# Nanobody mutations against a bacterial pyridoxamine 5'-phosphate oxidase N-terminal domain-containing protein

Target sequence: MTDSDAAAAPGPPGPPGPMTTEEMEIFLAGGEVCRVSCLDDDGWPYAAPVWHEYSDGGFYLVGREESQWAIYMSRNPSTFICIDTVAVPQKVLVKGAAEVIERPNVGGKWVEIARRMSVRYLGEDGPKYLEPSLSDPRWLIFIRPKTIKTWRGNFSRLQ

Starting nanobody, numbered sequentially like the target: QVQLVESGGGLVQAGDSLRLSCAASGRPVSTFSMGWFRQALGKEREFVAVIMPKTGNTYYTDSVKGRFTISRDNAKNTVYLQMNSLKPEDTAVYYCARREPSDDDGDPIGGRYDYWGQGTQVTVSS

Predicted complex (target, then binder):
């Protein structure tokens, strides 16, 4: 049985398999940091743990002006995102292209996105940690997916 | 230790120009984000301008863009704020501040300005 409808009932988790769109959106709205990878100037992979917001069919990232991953993405848009959990094994794997929505600025569109991120990752007090640095310039980058692969499984079937 | 000393404030007329200086001791100002902030009577301190350490890029709050210019002189270890076309609403105590750069995180929280000068008063009369 690989039908995700069986996983909706109370009781044991359903069989391993792809997430539904709703399951993926719930997962991506959680507090998991993405591992974003991009290419450095020599063509080598560079990866960083980065906060994200999934909306508009893709991933918003907010970078500091000096963030190396943002600088590399501004030069080569090829990117990959990995988001996962272990306790309930879930994965979202994204091949994507970076789009620079805003080059570094103070007070731009990134502000409200960063404020939402601060609540999602740090809780209701998140904006208090963000507020002292609002004068630091930030990139706003959107990762447009080319492909998305997902997985939901469980460890209870180790037999 | 680090000291930041602002100077160049004063009383001027609307439309005038004024140049503020921030003399720093210790490590070169080119290795930090150097910023100007201001606080008008009864208001919270607000961002005015910043110059970034590596890129030398400058950023401004909207109300001063086109009128104010932040710059630095590495030989004198000094940061400047050139203020042109001054308005009464520019009246405030102006503070120089510095922030350590960071290039190692993926969150938008940012760093904070840890060292502040004593401030210099700018008063713009009608």
């Amino acid at each position: 049985m690989t039908d995700s409808d069986a996983a909706a009932a109370p009781g044991p988790p359903g069989p391993p398999g792809p997430m539904t769109t709703e399951e993926m959106e719930i997962f991506l709205a959680g507090g998991e940091v993405c591992r974003v990878s991009c290419l450095d100037d020599d063509g080598w992979p560079y990866a960083a743990p980065v906060w994200h917001e999934y909306s508009d069919g893709g991933f918003y990232l907010v970078g500091r002006e000096e963030s190396q991953w943002a600088i590399y993405m501004s030069r080569n848009p090829s990117t990959f995102i990995c988001i996962d959990t272990v306790a309930v094994p879930q994965k979202v794997l994204v091949k994507g292209a970076a789009e620079v929505i805003e080059r570094p600025n103070v007070g731009g569109k990134w502000v409200e996105i960063a404020r939402r991120m601060s609540v999602r990752y740090l809780g209701e007090d998140g904006p208090k940690y963000l507020e002292p640095s609002l004068s630091d310039p930030r990139w706003l980058i959107f990762i447009r997916p080319k492909t998305i692969k997902t997985w939901r499984g469980n460890f209870s079937r180790l037999q | 230790q680090v000291q930041l000393v602002e100077s160049g404030g004063g009383l001027v007329q609307a439309g005038d120009s004024l140049r503020l200086s921030c003399a720093a001791s210790g490590r070169p100002v080119s290795t930090f984000s150097m910023g100007w902030f201001r606080q008008a009577l009864g208001k919270e301190r607000e961002f005015v301008a910043v110059i970034m350490p590596k890129t030398g890029n400058t950023y401004y709050t909207d109300s001063v863009k086109g009128r104010f210019t932040i710059s630095r002189d590495n030989a004198k270890n000094t940061v400047y704020l050139q203020m042109n076309s001054l308005k009464p609403e520019d009246t405030a105590v102006y503070y120089c501040a510095r922030r350590e750069p960071s290039d190692d995180d993926g969150d938008p929280i940012g760093g904070r300005y840890d060292y502040w000068g004593q401030g210099t008063q700018v008063t713009v009369s009608s």

All structures here are computed, and every effect on binding is a prediction drawn from them rather than a measurement.

## p.Tyr59Pro/p.Asp105Glu

With these CDR2 and CDR3 mutations, predicted affinity decreases sharply from the starting design, which remains the reference. Binder Tyr59 originally rests against target Glu65, Pro104, Asn105 and Pro137, while binder Asp105 forms a salt bridge with target Arg64. The mutant cannot be placed reliably, and the two effects cannot be separated.

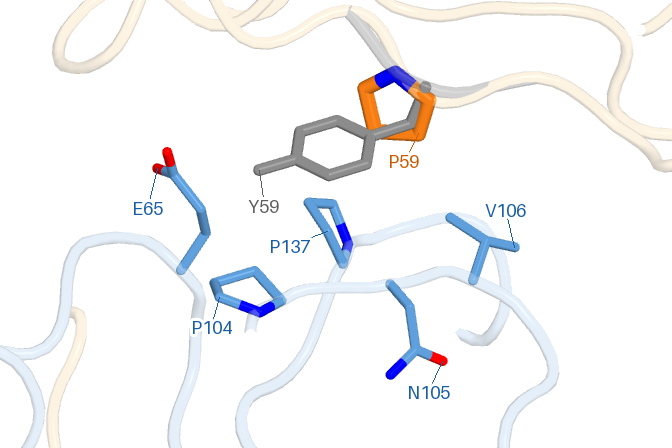
p.Tyr59Pro, overlaid on the earlier pose, with the old side chain gray, the new one orange and target residues, including Glu65, Pro104 and Pro137, blue. Dashes in these pictures mark polar contacts in a single prediction; the discussion ignores those that don't recur across predictions.

## p.Tyr59Thr/p.Asp103Glu

The calculation strongly disfavors this pair. Binder Asp103, in CDR3, has no persistent target contact, so suspicion falls on position 59, where threonine probably cannot cover the surface that the ring does. No dependable pose emerges to confirm this.

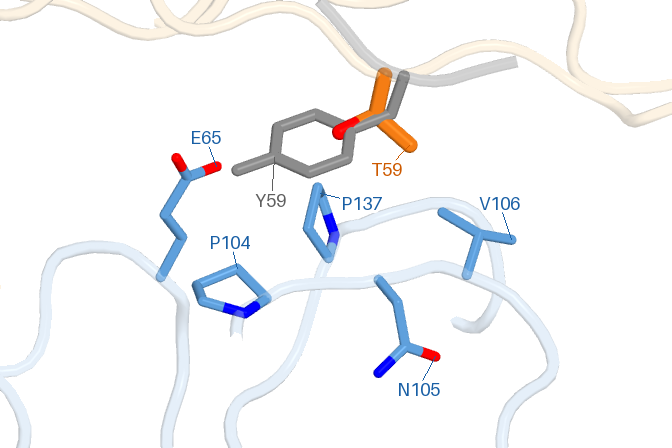
p.Tyr59Thr beside target Glu65, Pro104, Asn105 and Pro137.

## p.Asp107Ser

Serine at this CDR3 position increases predicted affinity, and the mutant becomes the reference. It keeps the contact with target Trp51 but gives up a salt bridge to target Arg64. Backbone hydrogen bonds rearrange: binder Ile109 gains one to target Arg64, binder Gly110 takes over from Ile109 at target Ser133, and binder Ser102 releases target Glu66. The resettled loop may outweigh the lost charge pair.

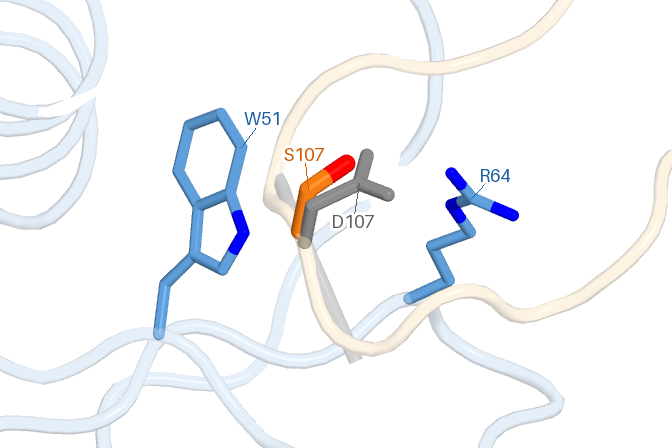
p.Asp107Ser with target Trp51 and Arg64.

## p.Gly106Ala/p.Gly110Arg

When both CDR3 glycines are replaced, the modelled interface deteriorates. Binder Ala106 keeps its backbone bond to target Trp51 and adds contact with Pro49. Binder Arg110 forms salt bridges with target Glu66 and Asp136, but sits near the positive Arg64, which loses its bridge to binder Asp105. Repulsion or reduced loop flexibility could be responsible.

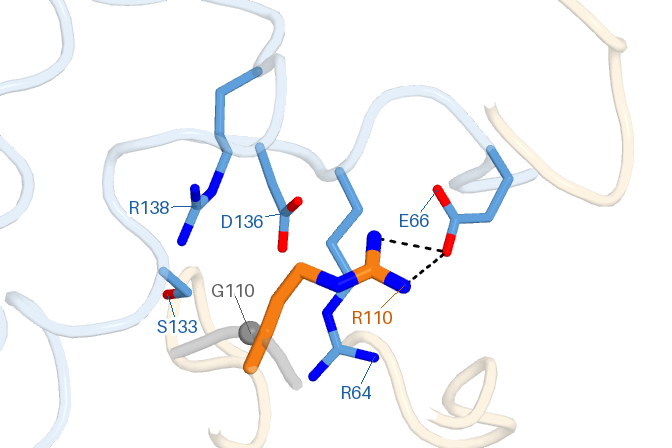
p.Gly110Arg among target Arg64, Glu66, Asp136 and Arg138.

## p.Ile109Phe

This CDR3 mutation leaves predicted affinity essentially unchanged and is not retained. Like isoleucine, phenylalanine lies against target Trp51, Leu122, Tyr129 and Leu130, and it also reaches Ser118. This largely hydrophobic patch appears to accept either side chain.

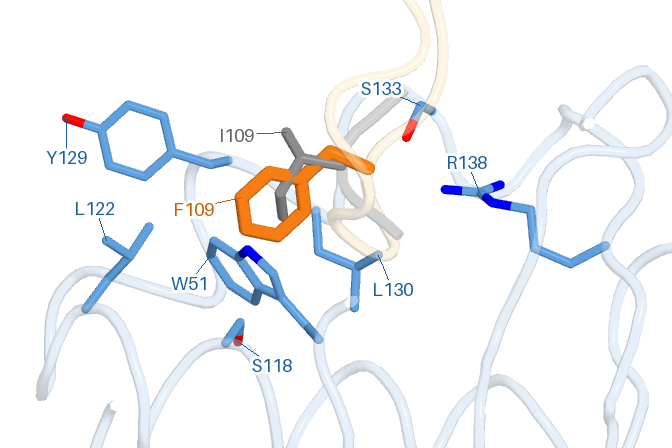
p.Ile109Phe with target Trp51, Leu122, Tyr129 and Leu130.

## p.Val50Trp

Tryptophan at this CDR2 position is disfavored by the calculation. Valine only grazes target Ser135 and Pro137, whereas the indole presses against Ser135 and hydrogen-bonds to Asp136. These added contacts do not explain the loss, though the ring may be too bulky.

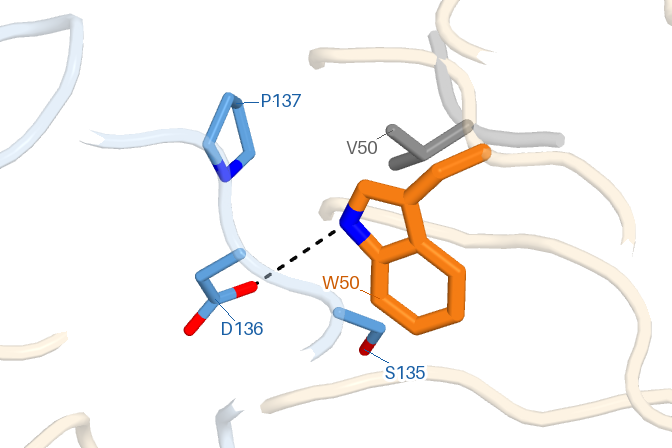
p.Val50Trp beside target Ser135, Asp136 and Pro137.

## p.Gly110Leu

Predicted affinity decreases with leucine here in CDR3. The glycine's backbone bond to target Ser133 gives way to contacts with target Arg64, Ser133, Asp136 and Arg138, a polar setting for a hydrocarbon. Taken with the arginine mutant, this suggests that the position tolerates large side chains poorly.

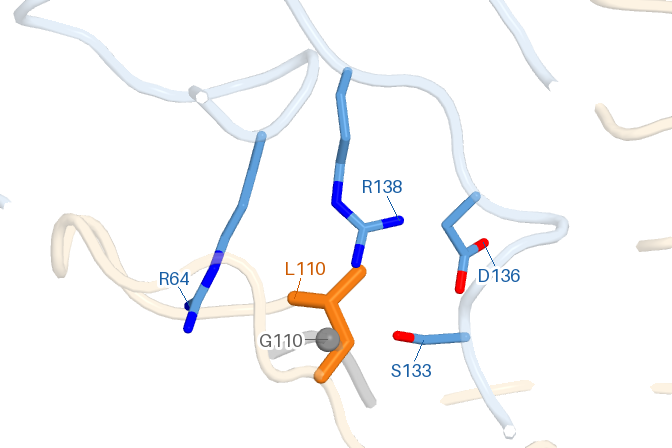
p.Gly110Leu among target Arg64, Ser133, Asp136 and Arg138.

## p.Tyr59Gln

On its own, this CDR2 mutation causes a large decrease in predicted affinity. In the reference, tyrosine hydrogen-bonds to target Glu65 and lies against Pro104, Asn105 and Pro137. Glutamine can also donate hydrogen bonds, yet yields no reliable pose, suggesting that the flat ring matters.

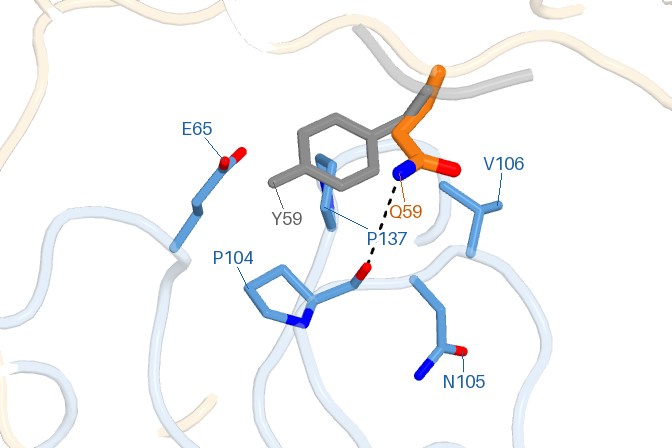
p.Tyr59Gln near target Glu65, Pro104, Asn105 and Pro137.

## p.Arg99Gln/p.Asp104Glu/p.Tyr113Gly

The modelled interface deteriorates under these CDR3 mutations. Binder Gln99 trades a salt bridge with target Asp136 for a hydrogen bond to Ser135, and the longer binder Glu104 loses its hold on target Ser67. Binder position 113 makes only glancing contact before and after. The lost polar interactions plausibly contribute, but no mutation is isolated.

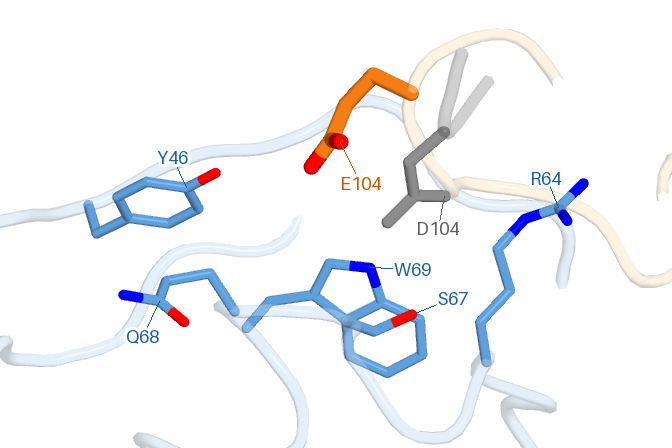
p.Asp104Glu near target Arg64, Ser67 and Gln68.

## p.Pro108Thr/p.Ile109Phe

The calculation favors this CDR3 pair, which is carried into the reference. Binder Thr108 keeps proline's contact with target Trp51 and backbone bond to Arg138, but leaves Val62, Ala114 and Met117. Binder Phe109 occupies the same hydrophobic patch as isoleucine, and binder Asp105 switches from target Arg64 to Tyr46. Since Phe109 alone was neutral, the gain probably comes from Thr108 or the combination, perhaps because removing proline lets the loop relax.

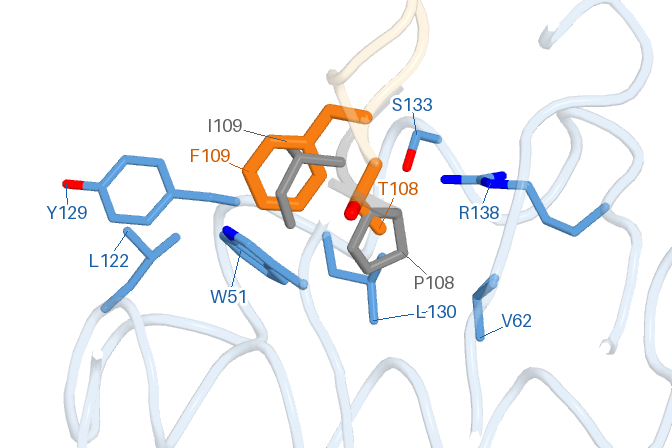
p.Pro108Thr/p.Ile109Phe with target Trp51, Val62, Tyr129 and Arg138.

## p.Ser102Pro/p.Ser107Asp/p.Thr108Asp

Predicted affinity holds about level with these CDR3 mutations, so the reference stands. Binder Pro102 meets target Arg64 and Glu66 more closely than serine does. The new aspartates keep the existing backbone bonds, from binder position 107 to target Arg64 and from 108 to Arg138, but neither forms a salt bridge. Position 108 also loses contact with target Trp51.

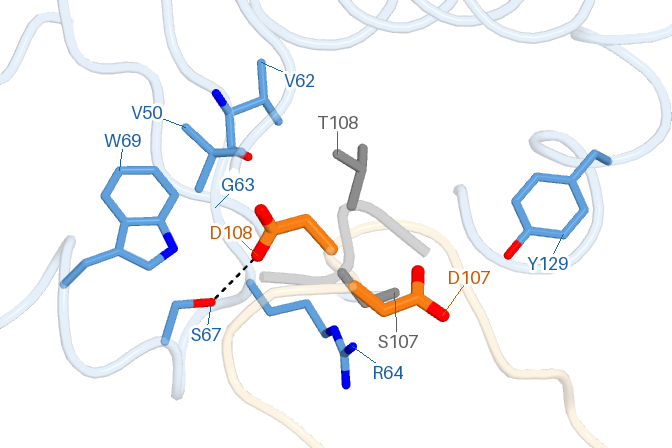
p.Ser107Asp/p.Thr108Asp near target Val62, Arg64 and Tyr129.

## p.Arg99Lys/p.Ser107Asp/p.Thr108Asp

With this CDR3 combination the modelled interface improves, and all three mutations enter the reference. Binder Lys99 preserves the salt bridge to target Asp136. Binder Asp107 now pairs with target Arg64 and Arg138, while the backbone bond of binder Asp108 moves from Arg138 to Tyr129. Binder Phe109 gains contact with target Met117 and Arg138.

The same aspartates brought no gain alongside Pro102 and Arg99, so their value appears to depend on the surrounding loop. That would also explain why removing Asp107 was favored earlier.

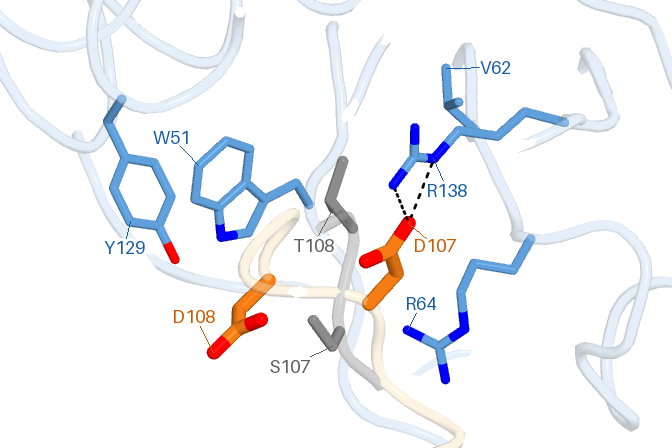
p.Ser107Asp/p.Thr108Asp with target Arg64, Tyr129 and Arg138.

## p.Arg112Thr

Shortening this CDR3 side chain decreases predicted affinity. Threonine still touches target Pro132 but lacks arginine's hydrogen bond to the backbone of target Tyr129. Binder Asp107 also loses its bridge to target Arg138, hinting that Arg112 helps position the loop.

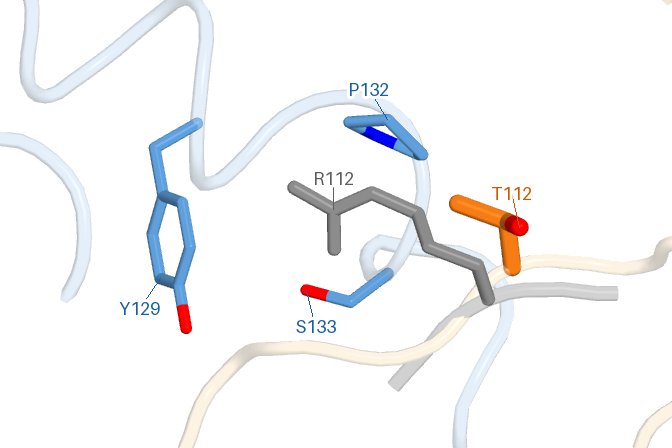
p.Arg112Thr beside target Tyr129, Pro132 and Ser133.

## p.Tyr59Trp

A larger ring at this CDR2 position is strongly disfavored by the calculation. Tryptophan keeps target Pro104, Asn105 and Pro137 and adds Val106, but loses both the contact and the hydrogen bond with Glu65. Binder Met52 loses target Glu65 too. Aromatic character alone seems insufficient, and the site probably needs tyrosine's shape and hydroxyl together.

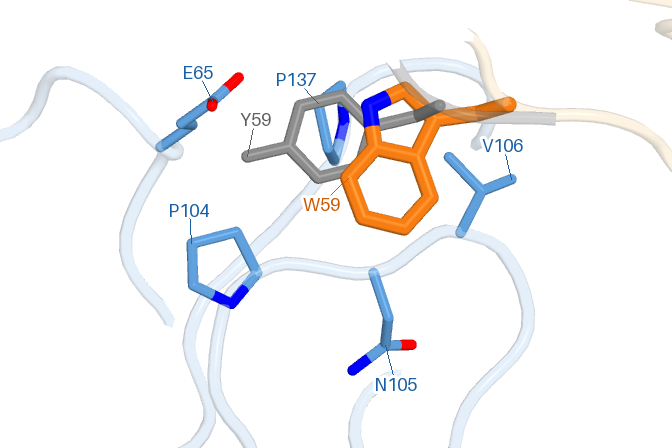
p.Tyr59Trp with target Glu65, Pro104, Val106 and Pro137.

## p.Asn57Gly/p.Asp105Ala/p.Phe109Tyr

Predicted affinity decreases steeply for this mutant, and the pose shifts. In CDR2, Gly57 drops the hydrogen bond to target Glu65. In CDR3, Ala105 loses the aspartate's bonds to target Tyr46 and the Gln68 and Trp69 backbone. Binder Tyr109 bonds to the backbone of target Trp51 and Val62 but leaves Ala114 and Leu130. Any of these changes could contribute.

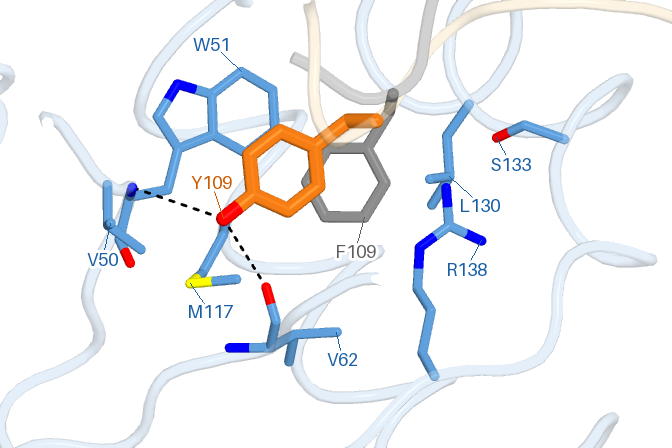
p.Phe109Tyr among target Trp51, Val62, Met117 and Leu130.

## p.Gly106Lys/p.Phe109Tyr

These CDR3 mutations are disfavored by the calculation. Binder Lys106 leans on target Pro49, which glycine only brushes, without finding a charge partner. Binder Tyr109 stays beside target Trp51 but exchanges Val62 and Met117 for Tyr129. Its hydroxyl may suit the hydrophobic patch poorly, although tyrosine is never tested alone.

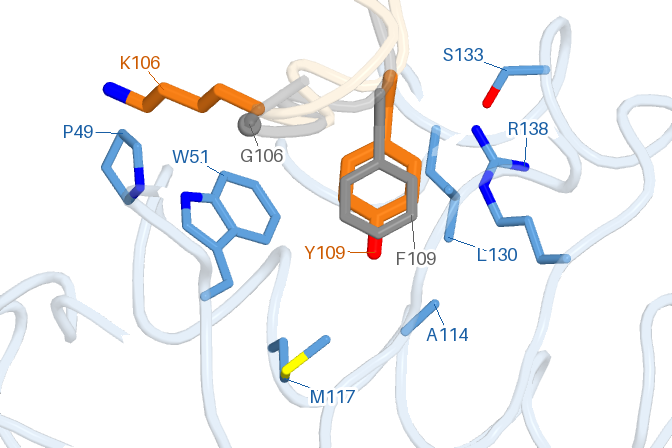
p.Gly106Lys/p.Phe109Tyr with target Pro49, Trp51, Met117 and Leu130.

## p.Ser102Arg/p.Arg112His

The modelled interface deteriorates with this CDR3 pair. Binder Arg102 puts positive charge against target Arg64, where serine makes only slight contact, and binder His112 holds neither target Tyr129 nor Pro132. The bridge from binder Asp107 to target Arg138 disappears. Both repulsion and lost reach are plausible causes.

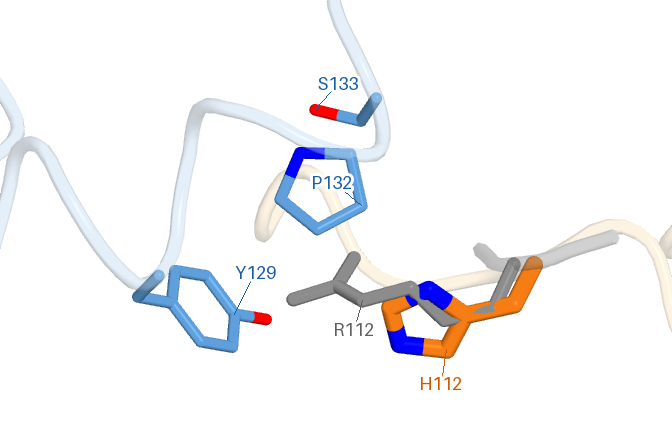
p.Arg112His near target Tyr129, Pro132 and Ser133.

## p.Thr31Asp/p.Lys99Arg/p.Arg112Thr

Together these mutations decrease predicted affinity, and none is kept. Position 31, in CDR1, makes no lasting contact with either side chain. In CDR3, Arg99 bridges target Glu66 as well as Asp136 but approaches the like-charged Arg64, while Thr112 again lacks the bond to target Tyr129. Thr112 was already disfavored alone, so the other mutations need not be harmful.

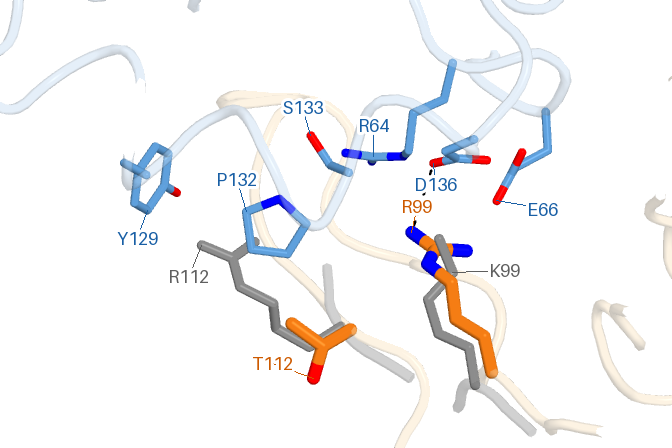
p.Lys99Arg/p.Arg112Thr with target Arg64, Glu66, Tyr129 and Asp136.

## The final design

The best design overall is the reference established by p.Arg99Lys/p.Ser107Asp/p.Thr108Asp. Its net difference from the start is p.Arg99Lys/p.Pro108Asp/p.Ile109Phe. The calculation strongly favors it over the starting nanobody and models its interface with confidence.

Final sequence: QVQLVESGGGLVQAGDSLRLSCAASGRPVSTFSMGWFRQALGKEREFVAVIMPKTGNTYYTDSVKGRFTISRDNAKNTVYLQMNSLKPEDTAVYYCARKEPSDDDGDDFGGRYDYWGQGTQVTVSS

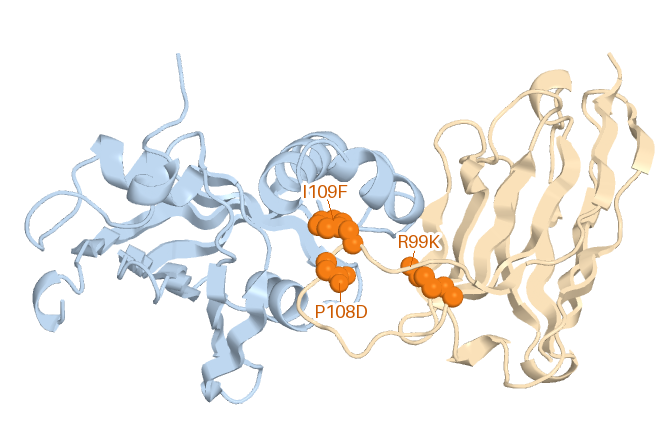
The final complex, with the target pale blue, the binder pale orange and side chains that differ from the start as orange spheres.

## What the predictions favor

In CDR2, the predictions favor tyrosine at position 59, with its ring against target Pro104, Asn105 and Pro137 and its hydroxyl at Glu65. Every mutant replacing it is strongly disfavored. The polar binder residues Thr55 and Asn57 also bond to target Glu65. Framework Phe37 and Phe47 cover target Ser135, though neither is varied.

In CDR3, they favor a hydrophobic residue at 109, here phenylalanine, against target Trp51, Val62, Ala114, Met117 and Leu130. Around it, binder Lys99 supplies positive charge to target Asp136, and binder Arg112 reaches the target Tyr129 backbone. Binder Asp105 bonds to target Tyr46 and the Gln68 and Trp69 backbone. Binder Asp107 pairs with target Arg64 and Arg138, but is favored only in combination, here with Lys99 and Asp108.

The modelled results argue against bulky side chains at binder positions 50 and 110 and against shortening Arg112. On weaker evidence from combined mutations, they also discourage replacing Gly106, introducing Tyr109 or adding positive charge near target Arg64. Extra contacts alone do not ensure higher predicted affinity, and CDR3 mutations are best judged together with their neighbors.